The starting design is a 123-residue nanobody (VHH) that rests its three CDR loops against several strands and a short loop of its target, a DUF4873 domain-containing protein from Actinomycetes.

Target sequence: MIDIPTELVPAPDYSGPAVLDVPGAEVPVRVTLSGHLDPIDGRFHWYGRITADPGAELPDPGRGQVTLILPDGSAAAGRLQERDPWGNLRIVGVGAPPFAPEIR

Starting nanobody: QVQLQESGGGLVQAGGSLRLSCAASGRTSSIKWYGWFRQAPGKEREFVTAIFVSVGWTNYADSVKGRFTISRDNAKNTAYLQMNSLKPEDTAVYYCAGTDGPRPGRVSDYAYWGQGTQVTVSS

Modelled complex:
């Protein structure tokens, strides 16, 4: 088995703290976020993984929109997806992301 | 509705300090960020600082970083602005404001406004 070196994995566009704003709660979390301009629909698609801060619990995914808020106050609407095997959540969004994308 | 009331303004010499308070009443649970703005004569209202109510994140304008500190007391529905090392260019009317949405940086992000309190820094 050959491990893939970490430097070959693309860095996320944002990694750090966030607040997940859901109905009835504002949940402190940590996120890793990435995105791309989708060539098919011409819109920016962003996505990431959400982990709870120590001592916090992640909300269950609902059917509705949630808001992800970053420390600089940037925010965007997204939708939660099913938990991974480690209990983390995934979030997806279309349109302006809550982070400043690195455009190359 | 939300009402915001500033207090603590006044006249102070350059290098001095003042502490402003902003008491919120009414539907205070709708406030996501407390913000402070200021407006000098003949200028547009400008962002000074903001604090996120739930987790206490702060943002500061570059011109006040290291000199001003925002804080809040959620039990009292009150935000504070500690202003140290004051300069004559800090002279302005200071406004407390509150957002109902997630963004804190622009005047248009704020749904609730106080009446303002005058801060005058003499040389």
């Amino acid at each position: 088995m050959i491990d893939i070196p970490t430097e070959l994995v693309p860095a996320p566009d944002y990694s750090g703290p966030a607040v997940l704003d859901v109905p009835g709660a504002e949940v402190p979390v940590r996120v890793t976020l990435s995105g791309h301009l989708d060539p098919i629909d011409g819109r920016f698609h962003w996505y990431g993984r959400i982990t709870a801060d120590p001592g916090a619990e992640l909300p269950d995914p609902g059917r509705g929109q949630v808001t992800l808020i970053l420390p600089d106050g940037s925010a965007a609407a997204g939708r939660l997806q099913e938990r991974d095997p480690w209990g983390n959540l995934r979030i997806v969004g279309v349109g302006a992301p809550p982070f400043a994308p690195e455009i190359r | 509705q939300v009402q915001l009331q500033e207090s603590g303004g006044g006249l102070v010499q350059a290098g001095g300090s003042l502490r402003l308070s902003c008491a919120a009443s009414g539907r205070t649970s709708s406030i996501k960020w407390y913000g402070w703005f200021r407006q000098a004569p003949g200028k547009e209202r400008e962002f000074v600082t903001a604090i996120f109510v739930s987790v206490g994140w702060t943002n500061y304008a570059d011109s006040v970083k290291g000199r001003f500190t925002i804080s809040r007391d959620n039990a009292k529905n009150t935000a504070y602005l500690q202003m140290n090392s004051l300069k004559p260019e800090d002279t302005a009317v200071y406004y407390c404001a509150g957002t109902d949405g997630p963004r804190p940086g622009r005047v248009s992000d704020y749904a609730y406004w106080g009446q303002g309190t005058q801060v005058t820094v003499s040389s």

Residues are numbered sequentially along each chain, not by an antibody scheme. All structures and changes in binding here are computed, and none has been checked by measurement.

In the binder's CDR1, Lys32 forms salt bridges with target Asp21 and Glu26, and Trp33 touches Gly73. In CDR2, Phe52, Val55 and Trp57 gather around target Val19, with Phe52 also reaching Ile69 and Trp57 extending over Pro17, Ala18 and Ile69 through Pro71. Binder Ser54 meets target Glu26, and binder Asn59 meets Asp72. CDR3 covers target Thr67, Ile69, Gly73 and Ala75. Every substitution is in the binder, and each mutant is built on and compared with the reference, the best design so far.

In the starting design, Asn59 rests against target Asp72, and Pro102 against target Thr67, Ile69 and Ala75. Is the predicted effect of N59R+P102D on affinity positive, negative, or null?

Result: Negative, by a wide margin. No reliable pose emerges, so the new contacts are unknown. Aspartate may be costly to bury on a largely nonpolar patch, but either substitution could be responsible.

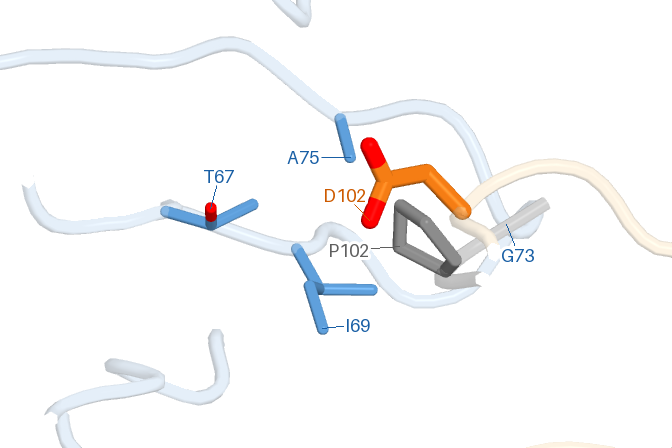
P102D is shown with the old side chain in gray, the new one in orange, and target Thr67, Ile69, Gly73 and Ala75 in blue. Only one of the repeated predictions is pictured each time, with dashes for its possible hydrogen bonds; the description keeps to bonds found in a majority of the models.

Trp33 touches target Gly73, while Ser54 lies against target Glu26 and hydrogen-bonds to it. Is binding predicted to be preserved in the W33Y+S54Y mutant?

Result: No, it is greatly reduced, and the binder cannot be placed with confidence. A smaller ring at 33 or a bulky, polar-tipped one at 54 might fit poorly, but the two effects cannot be separated.

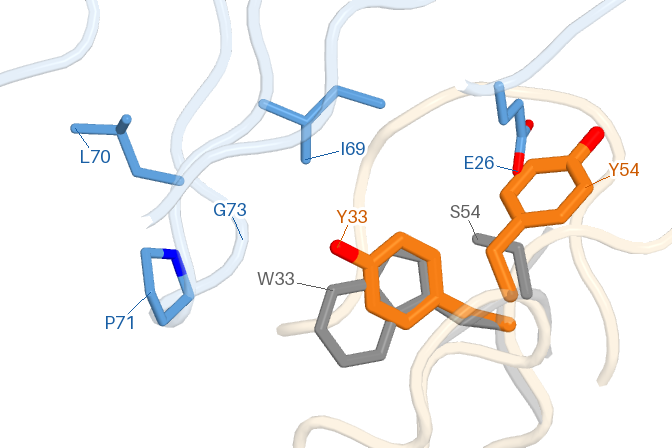
W33Y+S54Y is overlaid on the reference pose, near target Glu26, Ile69, Pro71 and Gly73.

Phe52 sits on target Val19 and Ile69, and Ser54 hydrogen-bonds to target Glu26. Would you expect F52Y+S54F to be affinity-enhancing, affinity-reducing, or neutral?

Result: Strongly affinity-enhancing in the prediction, and this mutant becomes the reference. Tyr52 keeps both nonpolar contacts and adds a hydrogen bond to Glu26. Phe54 gives up the serine's bond but spreads across target Val19, Glu26 and Pro28. The pair probably buries more nonpolar surface while still giving Glu26 a partner.

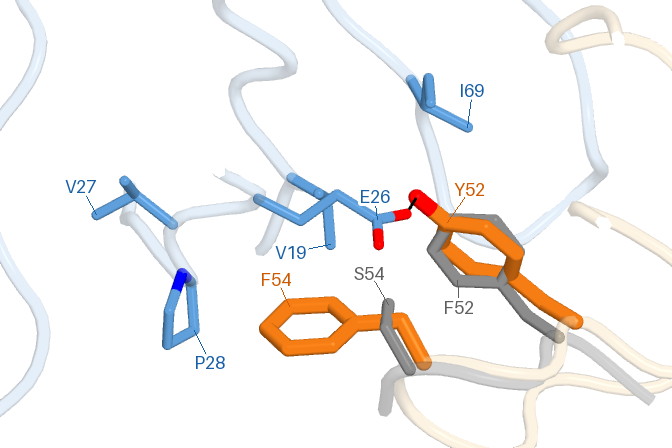
F52Y+S54F is shown beside target Val19, Glu26, Pro28 and Ile69.

Tyr52 now lies on target Val19 and Ile69 and bonds to Glu26, while Pro102 meets target Thr67, Ile69 and Ala75. In the computational model, does Y52I+P102L tighten or loosen the complex?

Result: It loosens the complex drastically, leaving no credible pose from which to read contacts. Isoleucine may cover less than the ring does, or leucine may reshape CDR3, but this mutant cannot distinguish the two.

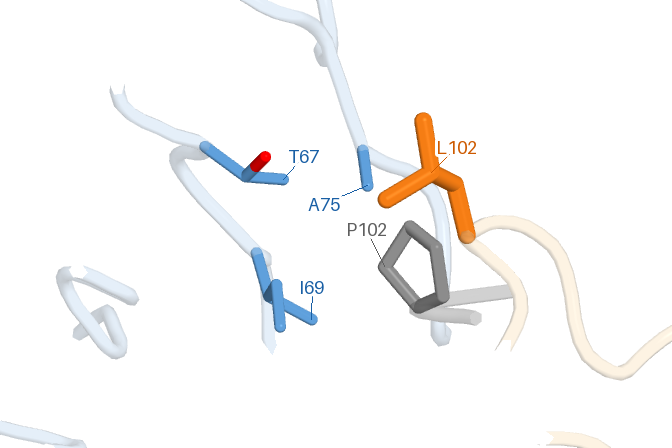
P102L is shown near target Thr67, Ile69 and Ala75.

In CDR3, Pro104 leans on Gly73 of the target. Is the computed effect of P104S on affinity positive, negative, or null?

Result: Positive, and P104S joins F52Y+S54F in the reference. Ser104 makes a backbone-to-backbone hydrogen bond with Gly73, and binder Asn59 gains a bond to the backbone of target Pro71. Proline lacks an amide hydrogen and restricts the chain, so replacing it plausibly lets CDR3 pair with the target strand.

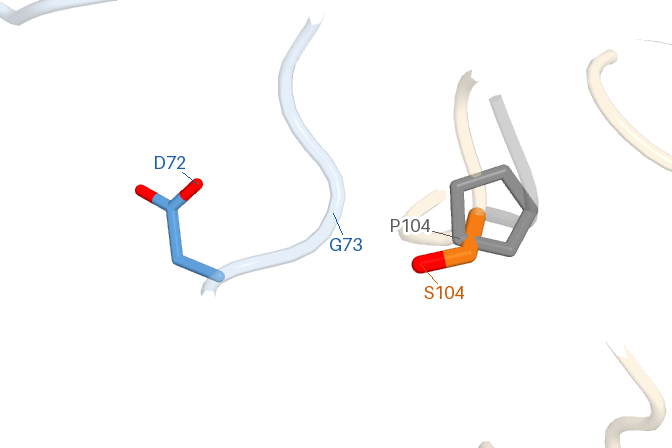
P104S is shown next to target Asp72 and Gly73.

Arg103 lies along target Ser74 and Ala75 and hydrogen-bonds to the Ala75 backbone. Does the R103Y mutant preserve modelled binding?

Result: No, it falls sharply. Tyr103 touches only Ala75 and makes no hydrogen bond. Its neighbors suffer too: Pro102 loses target Ala75, and Ser104 loses its bond with target Gly73. The flexible arginine appears to seat this stretch of CDR3 in a way that a rigid ring cannot.

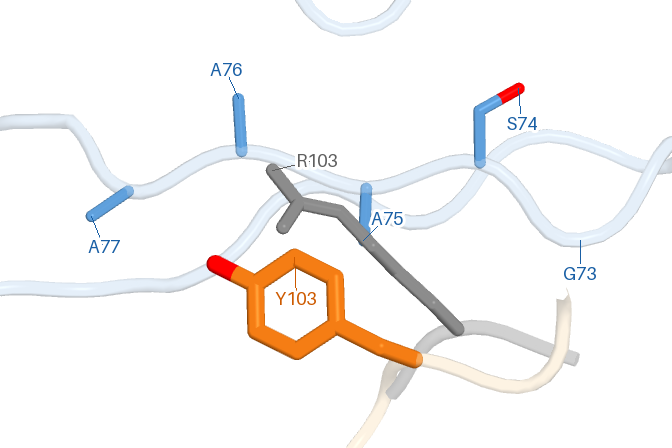
R103Y is shown along target Gly73, Ser74, Ala75 and Ala76.

Phe54 covers target Val19, Glu26 and Pro28, and Ser104 pairs with the backbone of target Gly73. Should F54S+S104A be classed as enhancing, reducing, or neutral for predicted affinity?

Result: Affinity-reducing in the model. Ser54 hydrogen-bonds to Glu26 but loses the ring's packing, whereas Ala104 retains the backbone bond, which needs no hydroxyl. Position 54 is therefore the likelier cause, although it is not changed alone.

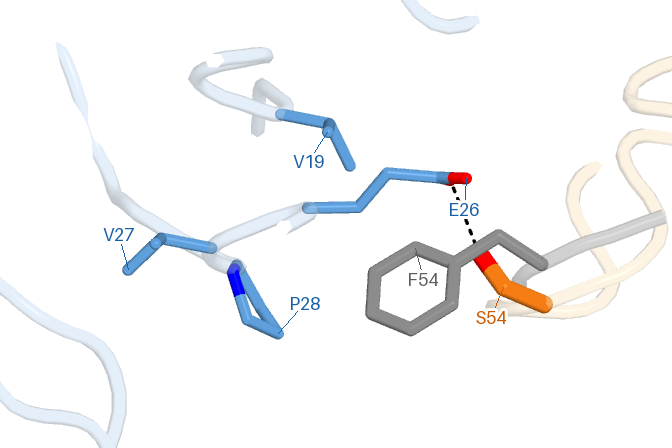
F54S is shown facing target Val19, Glu26, Val27 and Pro28.

Asn59 hydrogen-bonds to the backbone of target Pro71 and touches Asp72, while Gly105 in CDR3 has no lasting target contact. In the computational model, does N59H+G105D tighten or loosen the complex?

Result: It loosens the complex considerably. His59 still touches Asp72 but bonds to that residue's backbone instead of Pro71's, and Asp105 finds no steady partner. The shifted bond may be less favorable, or CDR3 may need glycine's flexibility.

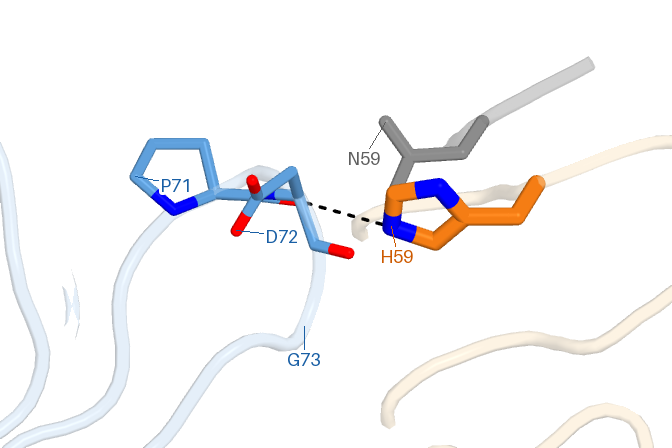
N59H is shown at target Pro71, Asp72 and Gly73.

Lys32 forms salt bridges with target Asp21 and Glu26, and Pro102 fits against target Thr67, Ile69 and Ala75. Is K32A+P102W expected to have a positive, negative, or null effect on affinity?

Result: Strongly negative, with no dependable pose to inspect. Alanine cannot pair with the acidic residues, and tryptophan may be too large for proline's place. Either could account for the loss.

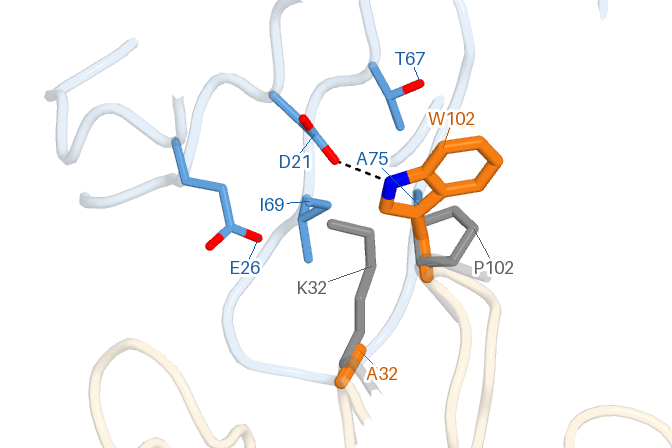
K32A+P102W is shown with target Asp21, Glu26, Thr67, Ile69 and Ala75.

The ring of Phe54 rests on target Val19, Glu26 and Pro28. Is predicted binding preserved in the F54D mutant?

Result: No, it is much reduced. Asp54 puts a negative charge close to Glu26, and neighboring binder Val55 loses contact with Val19. Charge repulsion probably compounds the loss of hydrophobic cover.

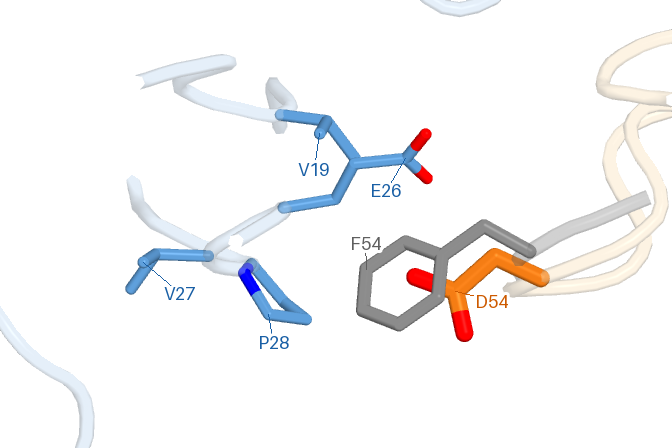
F54D is shown near target Val19, Glu26 and Pro28.

Ser104 shares a backbone hydrogen bond with target Gly73. Does the prediction class S104R as affinity-enhancing, affinity-reducing, or neutral?

Result: Markedly affinity-reducing in the model. Arg104 bonds to the backbone of target Asp72, the Gly73 bond disappears, and binder Tyr52 loses contact with target Ile69. An amide hydrogen is evidently not enough, as the long side chain seems to pull the loop out of alignment.

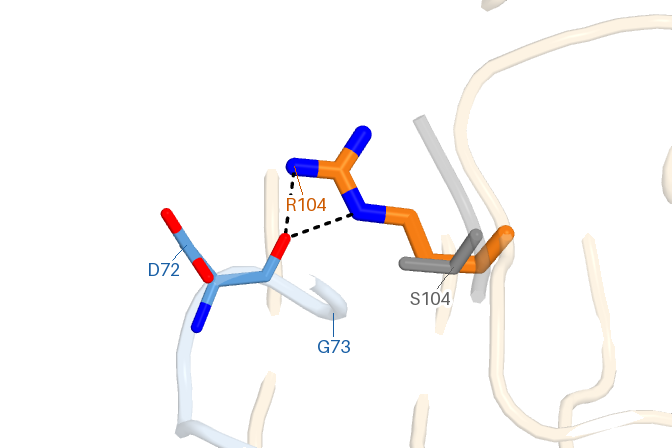
S104R is shown beside target Asp72 and Gly73.

Asn59 touches the target's acidic Asp72 and bonds to the Pro71 backbone. Does N59K tighten or loosen the modelled complex?

Result: It loosens the complex greatly. Lys59 stays against Asp72 but forms no salt bridge, and like histidine it moves the hydrogen bond to the Asp72 backbone. This suggests that asparagine's short reach and geometry matter more here than an opposite charge.

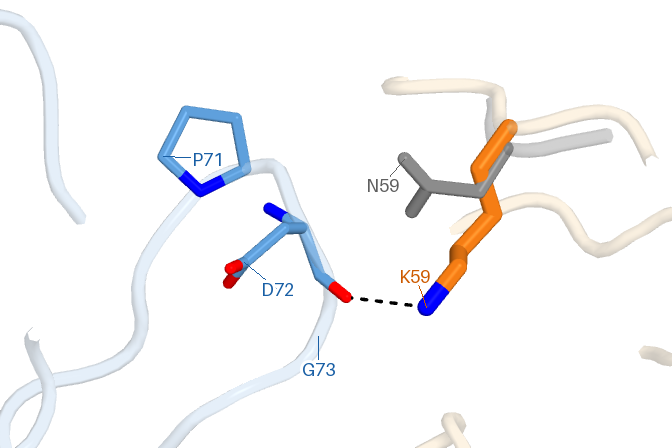
N59K is shown with target Pro71, Asp72 and Gly73.

Tyr52 spans target Val19 and Ile69 and hydrogen-bonds to Glu26. Is the modelled effect of Y52I alone on affinity positive, negative, or null?

Result: Negative, and heavily so. Again no trustworthy pose is found, so Y52I is damaging even without P102L. Isoleucine is hydrophobic but short and branched, which suggests that this site needs a flat aromatic ring.

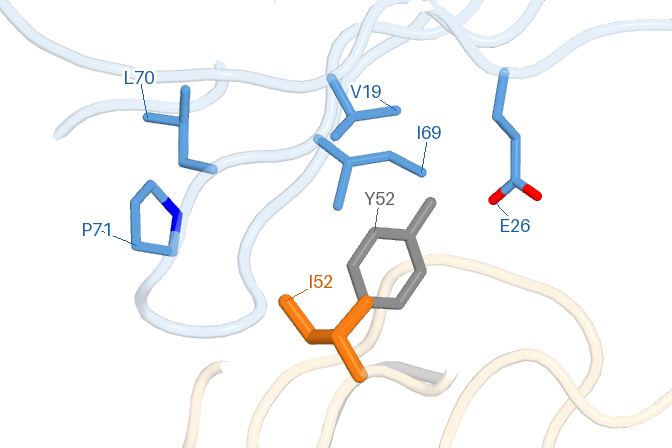
Y52I is overlaid on the reference pose, near target Val19, Glu26 and Ile69.

Ile31 in CDR1 makes no persistent target contact, while Tyr52 lies on target Val19 and Ile69 and bonds to Glu26. Is computed binding preserved in the I31L+Y52F mutant?

Result: Yes, essentially preserved, and the reference is retained. Leu31 also has no steady contact, and Phe52 keeps Val19 and Ile69 without the hydrogen bond. Unless Leu31 compensates, the hydroxyl adds little, which hints that Phe54 supplies much of the gain from F52Y+S54F.

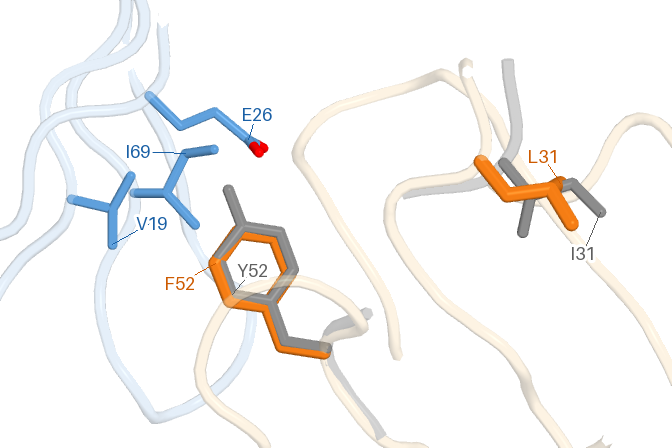
I31L+Y52F is shown with target Val19, Glu26 and Ile69.

Phe54 contacts target Val19, Glu26 and Pro28. Would you predict F54L to be affinity-enhancing, affinity-reducing, or neutral?

Result: About neutral in the model, so the reference keeps Phe54. Leu54 reaches the same residues, while binder Val55 shifts from target Val19 to Pro28. Nonpolar bulk seems sufficient at 54, with or without a ring.

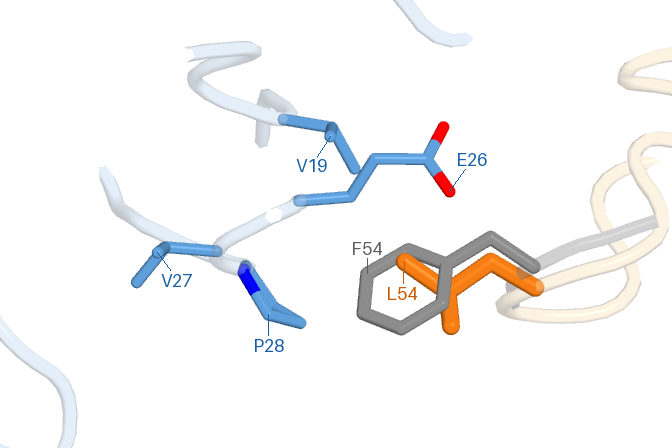
F54L is shown against target Val19, Glu26, Val27 and Pro28.

Phe54 lies over target Val19, Glu26 and Pro28, and Arg103 runs along target Ser74 and Ala75, bonding to the latter's backbone. In the model, does F54Y+R103F tighten or loosen the complex?

Result: It loosens the complex severely, and the pose is too uncertain to read. The behavior of R103Y casts suspicion on another ring at 103. Tyr54 may also contribute, since the other mutant carrying it fares badly as well.

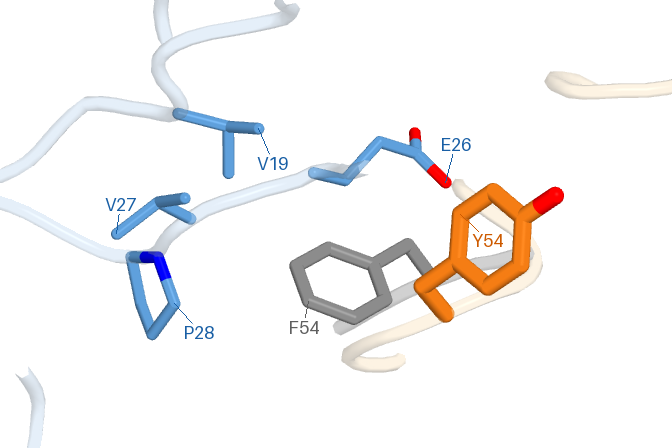
F54Y is overlaid on the reference pose, beside target Val19, Glu26 and Pro28.

The best design overall is F52Y+S54F+P104S, which has a confidently modelled interface and is predicted to bind far better than the start.

Its sequence: QVQLQESGGGLVQAGGSLRLSCAASGRTSSIKWYGWFRQAPGKEREFVTAIYVFVGWTNYADSVKGRFTISRDNAKNTAYLQMNSLKPEDTAVYYCAGTDGPRSGRVSDYAYWGQGTQVTVSS

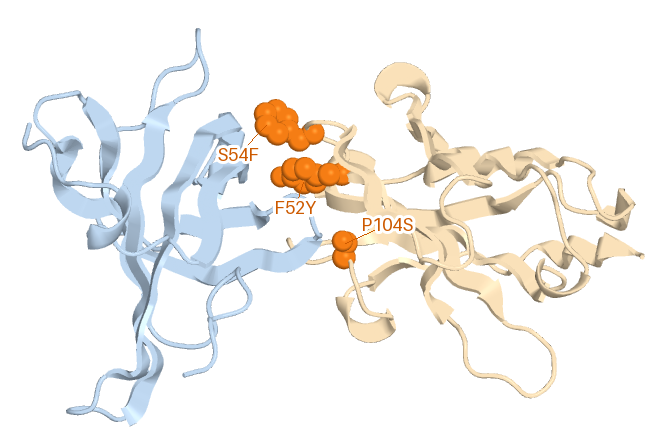
The whole final complex is shown with the target in pale blue, the binder in pale orange, and the side chains of F52Y+S54F+P104S as orange spheres.

Against this target, the predictions favor a CDR2 that covers the nonpolar surface around target Val19, Pro28 and Ile69. That means an aromatic ring at 52, either tyrosine or phenylalanine, and a sizeable hydrophobic side chain at 54, either phenylalanine or leucine. Binder Trp57 makes broad contact alongside them, though it is never varied.

Around that core, they favor hydrogen bonds to the target backbone: Asn59 to Pro71, Arg103 to Ala75, and a small residue such as Ser104 to Gly73. Binder Lys32, Trp33, Pro102 and Gly105 are prudent to keep, although each is changed only in double mutants. The choices to avoid are isoleucine at 52, an acid or probably a small polar residue at 54, a long basic side chain at 59 or 104, and an aromatic ring at 103.